The binder, a nanobody, covers a largely nonpolar patch of helices and loops, edged with polar side chains, on an excisionase family DNA-binding protein from Nocardia. All structures and outcomes here are computed, so effects on binding are predictions with no experimental measurement behind them.

Target sequence: MNDKQLYEVLLRLDAAPTISVDDFALLVGIGRSTAYAAIAAGEVPSVRVGRRVRVPSAWVQSQLHRDGRQSDSQSVDRS

Starting nanobody: QVQLVESGGGLVQPGRSLRLSCAASGYISSIFLMAWYRQAPGKQRELVASIFRGGTTDYADSVKGRFTISRDNGKNTVYLQMNSLKPEDTAVYYCNVIRYEYWGQGTQVTVSS

Structure prediction before any mutation:
């Protein structure tokens, strides 16, 4: 995955409540089939949005330590 | 900040085995995915293997059946058992956690007659 693809995936992650399984796989550097296997094994949460399986953005953000609530708490040390 | 320390590399003859370790420390509460990458001189860094907290694994085709990734969740440590080593496995091996910005310094593996 090149830097442009990564940046675009991170933008989608920040903008929406879920991301595609393909975006999740790109973010973490695994194959699509492995991402679906991890979902089936219960290691990665999923929701259905219409006919599609999606990964909750908040969960992904917490695993990347990009959770705004967590970061904001630590970064507001100046208050 | 997360710190990653790889160990276990060395010089070995073809057909032999090595076991790499990577310990993660710092501000980490839970690491759901740990991985090994490698980079040979003049080549791009490539994924070798990854493992989820619950044990689901992924391997590059070039190492399937020869390499085994495992982890100890209590220690935030990932291992790579490398069997039947070939000269083309020669590279610096890096461990990585899901936060793609955290890399260790790497450990050299050289497979040579």

Numbering is sequential along each chain, without an antibody scheme, and edits always refer to the binder. Among the binder's three recognition loops, CDR1 sets F32 against target F24, W59 and Q63, and L33 against target V28. In CDR2, F52 rests on target I30, A38, E43 and V44, while G54 and T56 hydrogen-bond to target E43, and D58 to target G31 and T34. CDR3 places I98 against target V28, Q63 and L64, with R99 also on L64. This design is the first running best.

## Step 1: CDR2 hydrogen bonds

G54P, T56N and D58N give a design that is far inferior by the score. No reliable pose emerges. All three original residues hydrogen-bond to the target, and proline, which lacks a backbone NH and restricts the loop's shape, may be a poor partner for target E43.

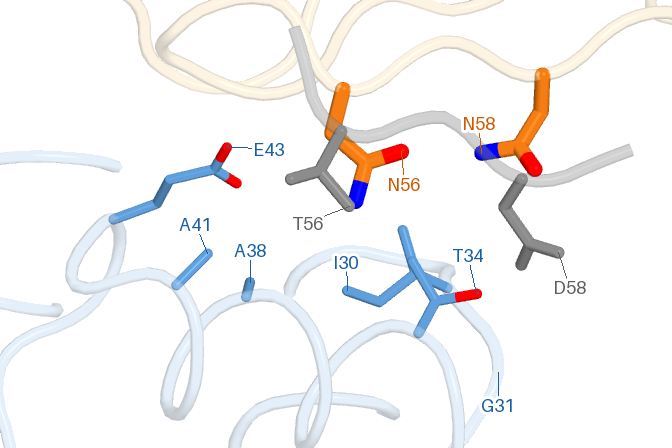
D58N and T56N near target G31, T34 and E43, with old side chains gray, new ones orange and target residues blue. Each close-up shows one of several predicted models, with close polar atoms joined by dashes; the text goes by what most predictions agree on, which may be fewer bonds.

## Step 2: Leucine and two amides

With F32L, I98N and Y100Q, the design is about level by the score and is not kept. The pose shifts. L32 loses target F24, and N98 gives up target V28 but hydrogen-bonds to the Q63 backbone. Binder F52 gains target F24, R53 bonds to target Q63, and T56 meets target A38, so gains and losses may cancel. Position 100 has no steady contact either way.

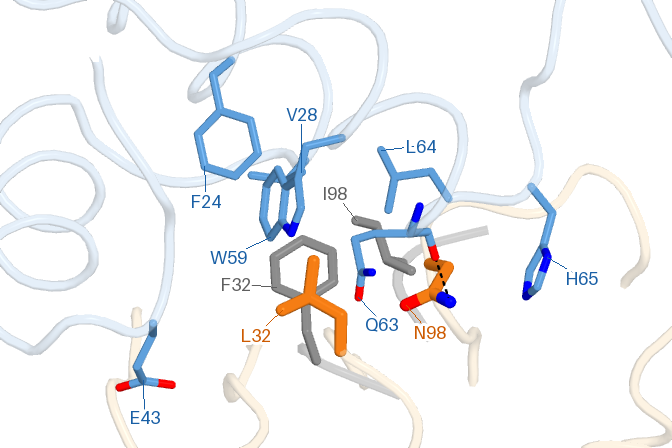
F32L and I98N with target F24, V28, W59, Q63 and L64.

## Step 3: Three leucines

F32L, I98L and Y100L prove inferior by the score. L98 keeps the isoleucine's partners and L100 reaches target L64, but L32 loses target F24 and binder T56 loses its backbone hydrogen bond to target E43. The extra nonpolar contact apparently fails to compensate.

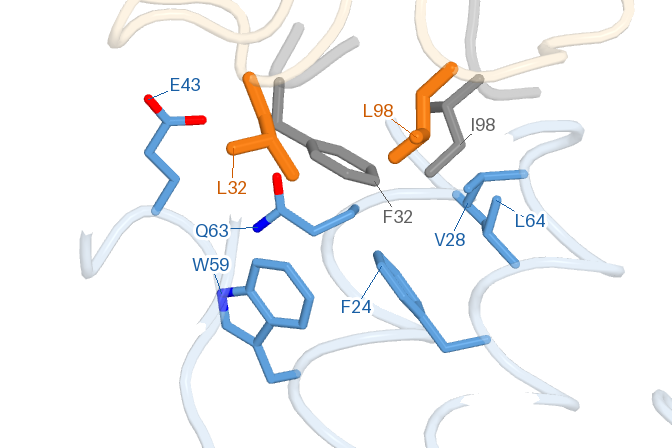
I98L and F32L beside target F24, V28, Q63 and L64.

## Step 4: Larger CDR2 side chains

The combination of F52W, G54E and D58E is far inferior by the score, and its placement is uncertain. Tryptophan may overfill the space between target I30, A38 and V44, while E54 would bring a negative charge close to target E43. D58E also lengthens the side chain that bonds to target T34.

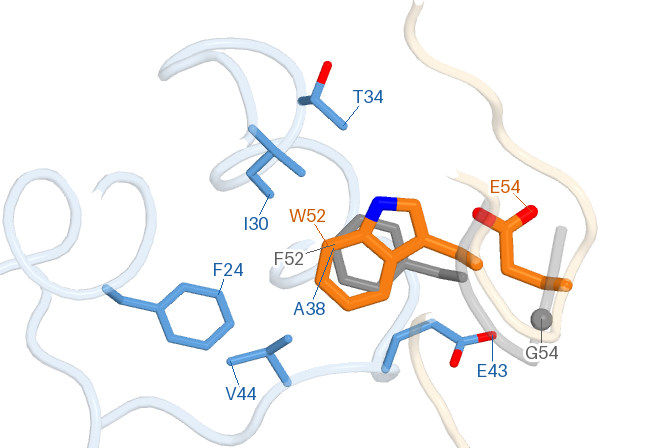
F52W and G54E near target I30, A38, E43 and V44.

## Step 5: Positions 28, 32 and 55

I28V, F32Y and G55R leave the design far inferior by the score, without a dependable pose. Binder I28 has no steady contact to lose. Tyrosine may push a hydroxyl into the nonpolar site at target F24 and W59, and arginine may constrain the glycine-rich loop despite complementing target E43 in charge.

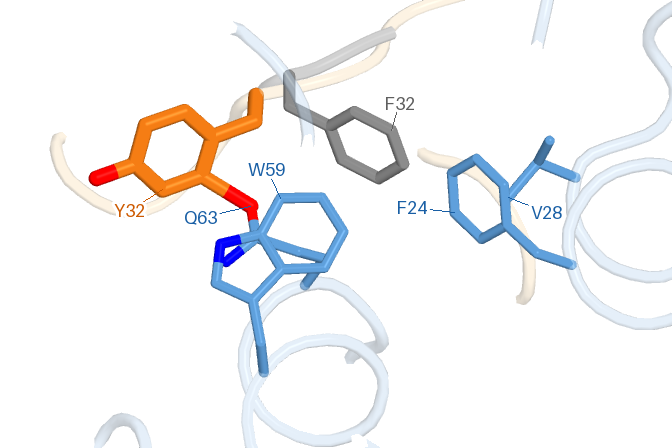
F32Y with target F24, V28, W59 and Q63.

## Step 6: Positions 30, 32 and 99

After S30Q, F32I and R99Q, the design is far inferior by the score. The model cannot place it with confidence. Binder S30 only grazes target Q63, whereas F32 lies on target F24 and W59, and R99 on target L64. Isoleucine branches near the backbone and may fit the aromatic site poorly.

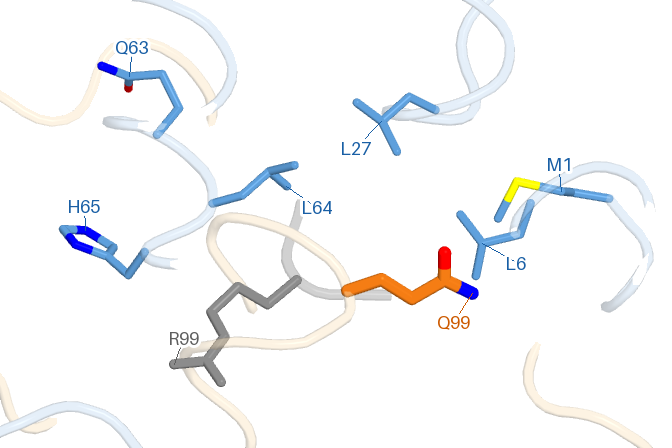
R99Q near target L27, Q63, L64 and H65.

## Step 7: Positions 32, 50 and 58

F32Y, S50G and D58L are together far inferior by the score, with no settled pose. Binder S50 has little contact with target I30, but leucine cannot make the side-chain hydrogen bonds that D58 offers target G31 and T34. F32Y also appears in step 5, which casts suspicion on it without isolating it.

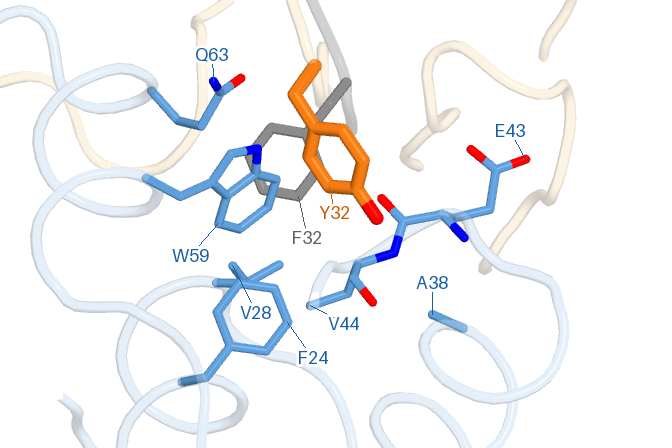
F32Y among target F24, V28, W59 and Q63.

## Step 8: Positions 32, 98 and 99

F32L, I98N and R99G yield a design that is far superior by the score, and all three carry forward into the running best. L32 retains target F24, W59 and Q63. N98 gives up target V28, stays on L64 and hydrogen-bonds to the Q63 backbone. G99 leaves target L64 and merely brushes L27 and V28. Binder F52, R53 and T56 gain the same contacts as in step 2.

That step shares F32L and I98N but has Y100Q in place of R99G. The contrast suggests that glycine lets CDR3 settle more favorably, although the different residue at position 100 may also contribute.

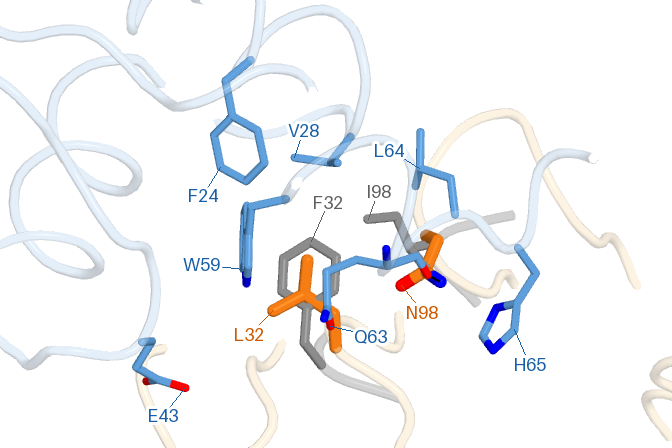
F32L and I98N against target F24, W59, Q63 and L64.

## Step 9: Methionine and two prolines

F52M, G54P and G55P make the design far inferior by the score, and no trustworthy pose results. Methionine replaces a ring that spans target F24, I30, A38, E43 and V44. Consecutive prolines probably also distort the backbone that faces target E43.

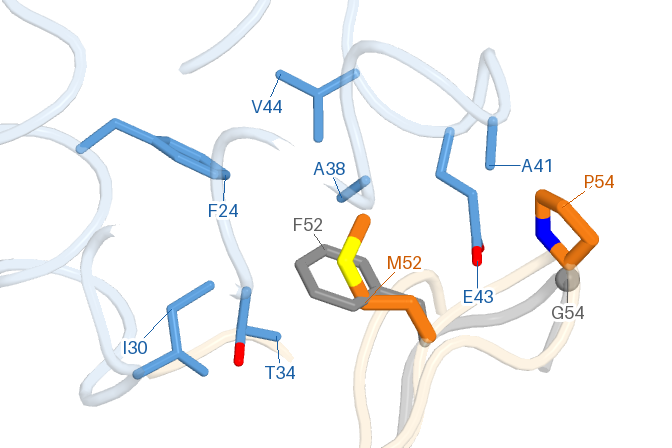
F52M and G54P, laid onto the earlier design's pose, near target I30, A38, E43 and V44.

## Step 10: Positions 56, 100 and 101

With T56V, Y100Q and E101D, the design is superior by the score and becomes the running best, carrying all three edits. Valine swaps threonine's hydroxyl for a methyl group. It loses the side-chain hydrogen bond to target E43 but keeps the backbone one, and it packs against both A38 and E43, which may suit this partly nonpolar spot.

The pose shifts, and the other changes are mostly losses. Binder Y100 gives up target L6, L10 and L27, and E101 gives up target L64 and a bond to the H65 backbone, with both replacements making only faint contact. Binder R53 loses a backbone bond to target E43. The contacts therefore do not fully explain the gain.

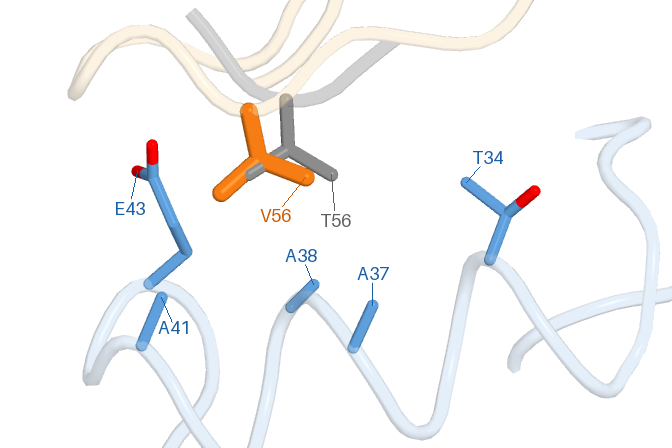
T56V beside target T34, A38 and E43.

## Step 11: Positions 33, 50 and 99

L33N, S50K and G99S are far inferior by the score, leaving the binder's position unresolved. Asparagine replaces a nonpolar partner of target V28, lysine adds bulk and charge near target I30, and serine removes glycine's flexibility beside target L27. Any of these could be responsible.

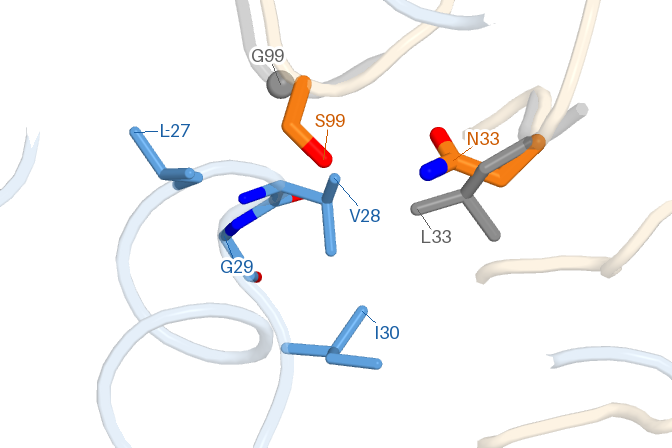
G99S and L33N, overlaid on the earlier pose, near target L27, V28, G29 and I30.

## Step 12: Three aromatic residues

Introducing L32W, V56Y and N98W gives a far inferior design by the score. W32 adds target V28 and V44, Y56 trades target A38 for A37, and W98 adds target L27, V28 and Q63, including a bond to the L27 backbone. However, the pose shifts, binder L33 loses target V28, and F52 loses target F24 and I30. The large rings seem to gain contacts by displacing their neighbors.

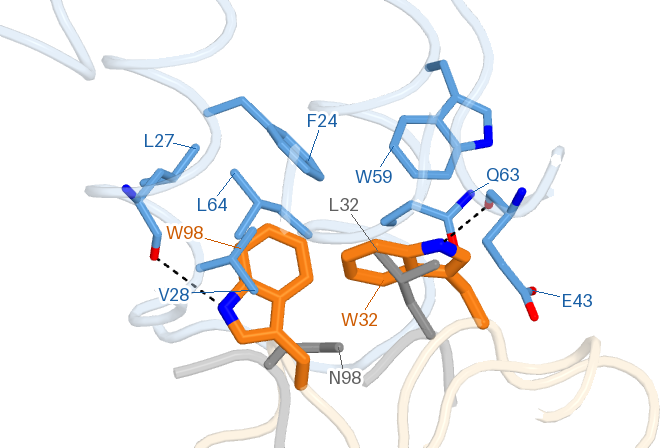
L32W and N98W with target F24, L27, V28, W59 and L64.

## Step 13: Positions 26, 27 and 56

G26P, Y27S and V56D produce a design far inferior by the score, with no convincing pose. Binder G26 and Y27 only skim target D67, though they may help shape CDR1. Aspartate replaces valine's packing surface with a charge that probably repels target E43.

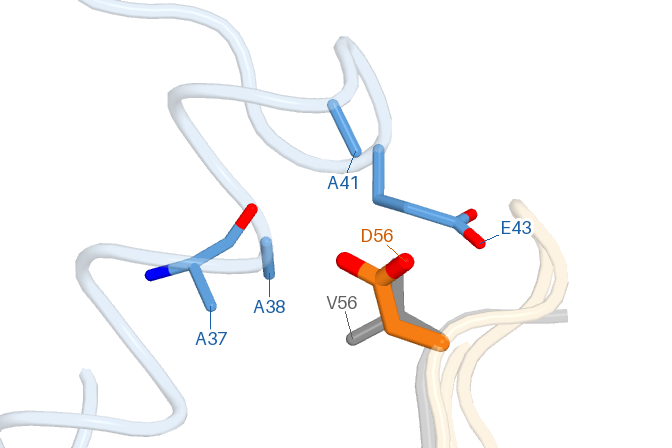
V56D, superimposed on the earlier pose, near target A38, A41 and E43.

## Step 14: Leucine and arginines in CDR3

The edits N98L, G99R and Q100R are far inferior by the score. L98 takes up target V28 and Q63 in place of L64, and neither arginine makes more than glancing contact. Binder L32 loses target F24 and R53 loses its bond to target Q63, suggesting that a bulkier CDR3 unsettles the other loops.

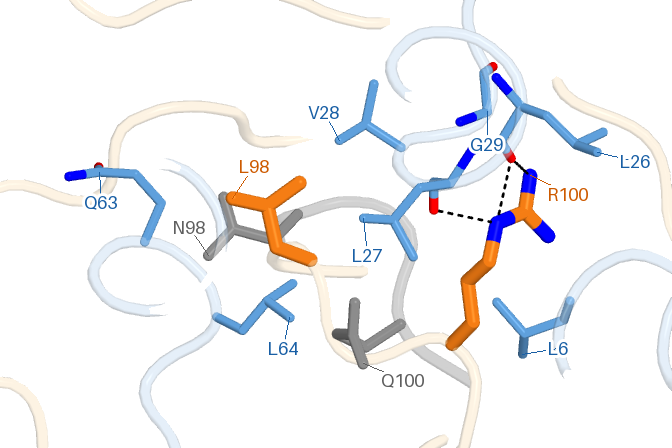
N98L and Q100R near target L27, V28, Q63 and L64.

## Step 15: Three nonpolar residues

R53F, G55I and N98L render the design far inferior by the score, and it has no reliable pose. Phenylalanine cannot replace arginine's hydrogen bond to target Q63. Isoleucine may strain the backbone at G55, which in the running best bonds to target E43, and leucine removes the amide beside target L64.

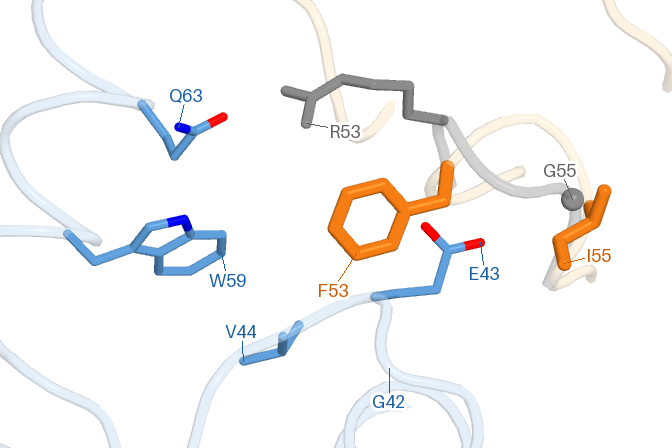
R53F and G55I, laid onto the earlier pose, near target E43, W59 and Q63.

## Step 16: Positions 27, 99 and 100

With Y27R, G99Y and Q100W, the result is far inferior by the score. R27 finds no steady partner, while Y99 lies against target M1, L27, V28 and G29, and W100 against target H65 and R66. The pose moves, and binder D58 gains a bond to the target G31 backbone, but L32 loses target F24. Contacts at the rim appear to come at the center's expense.

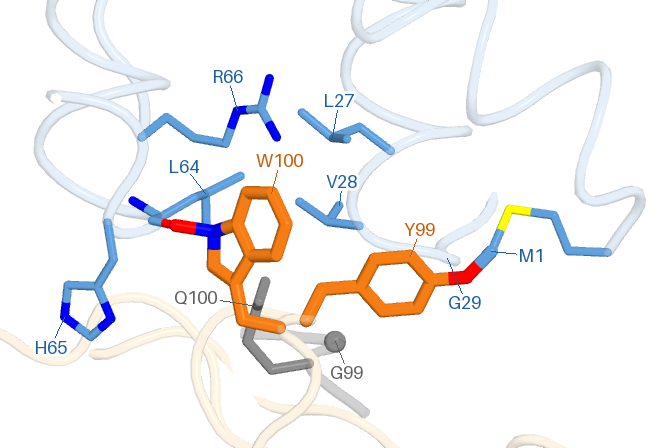
G99Y and Q100W with target M1, L27, V28, H65 and R66.

## Step 17: Two aspartates and a tyrosine

G26D, F52Y and N98D turn out far inferior by the score, with no dependable placement. The aspartates would put negative charge near target D67 and the nonpolar L64, respectively. Tyrosine adds a hydroxyl that may lack a partner among target F24, I30 and V44.

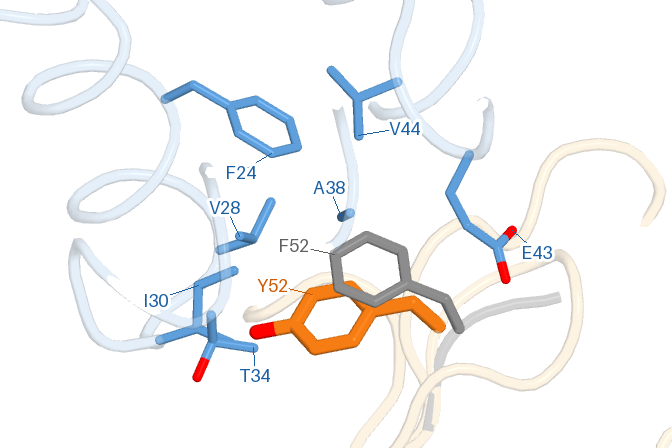
F52Y, overlaid on the earlier pose, among target F24, I30, A38 and V44.

## Step 18: Alanine and two threonines

S29A, L32T and R53T give a far inferior design by the score, and its pose is uncertain. Binder S29 has no steady contact, so the threonines are the likelier causes. One offers less nonpolar surface to target F24 and W59, and the other is probably too short to bond to target Q63.

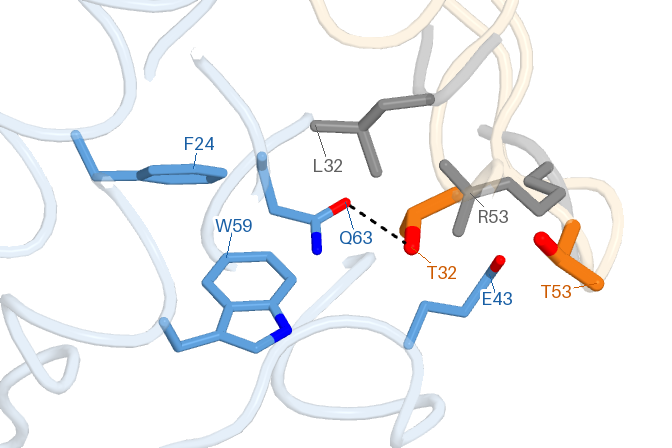
L32T and R53T near target F24, E43, W59 and Q63.

## Step 19: Positions 32, 99 and 100

L32F, G99R and Q100G, which restore two starting residues, are far inferior by the score. In a shifted pose, F32 trades target F24 for L64, R99 packs against target L27 and V28 and bonds to the L27 backbone, and G100 only grazes target H65. Binder L47 and D58 gain target G29 and I30, respectively, but R53 loses target Q63 and N98 loses target L64. These losses plausibly outweigh the new contacts.

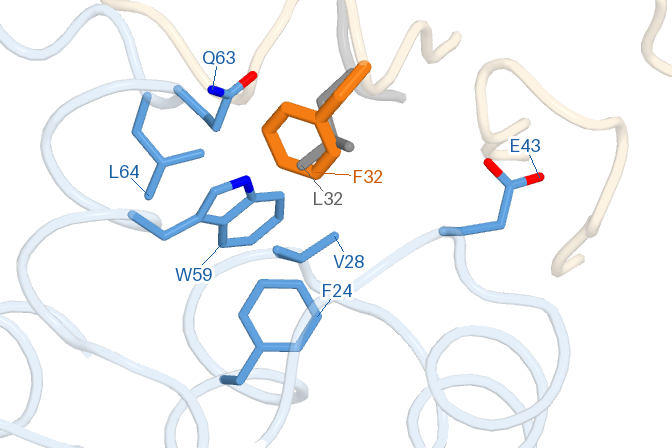
L32F beside target F24, W59, Q63 and L64.

## The overall best

The step 10 design, carrying F32L, T56V, I98N, R99G, Y100Q and E101D, is the overall best. It is far superior to the start by the score, and its interface is predicted with confidence.

Final nanobody: QVQLVESGGGLVQPGRSLRLSCAASGYISSILLMAWYRQAPGKQRELVASIFRGGVTDYADSVKGRFTISRDNGKNTVYLQMNSLKPEDTAVYYCNVNGQDYWGQGTQVTVSS

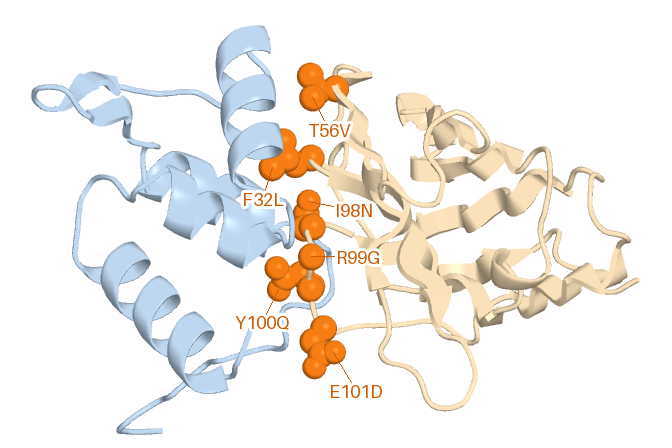
The whole final complex, with the target pale blue, the binder pale orange and side chains that differ from the start as orange spheres.

## What the target wants

Because every step changes three residues, preferences at single positions remain inferences. The predictions favor a nonpolar center, with binder L32 on target F24 and W59, L33 on target V28, and the F52 ring spanning target F24, I30, A38 and V44. Around it, they favor glycines at binder positions 54 and 55 and a small nonpolar valine at 56, all bonding through their backbones to target E43. Binder R53 supplies a long hydrogen-bond donor for target Q63, and D58 a short acceptor for target T34. In CDR3, the favored pair is a compact, neutral N98 on target L64, followed by glycine.

The predictions disfavor designs with prolines in CDR2, acids near target E43, hydroxyl-bearing or oversized side chains at binder positions 32 and 52, or added bulk at 98 and 99. Extra contacts do not appear to help when they cost the binder its hold on target F24 or Q63.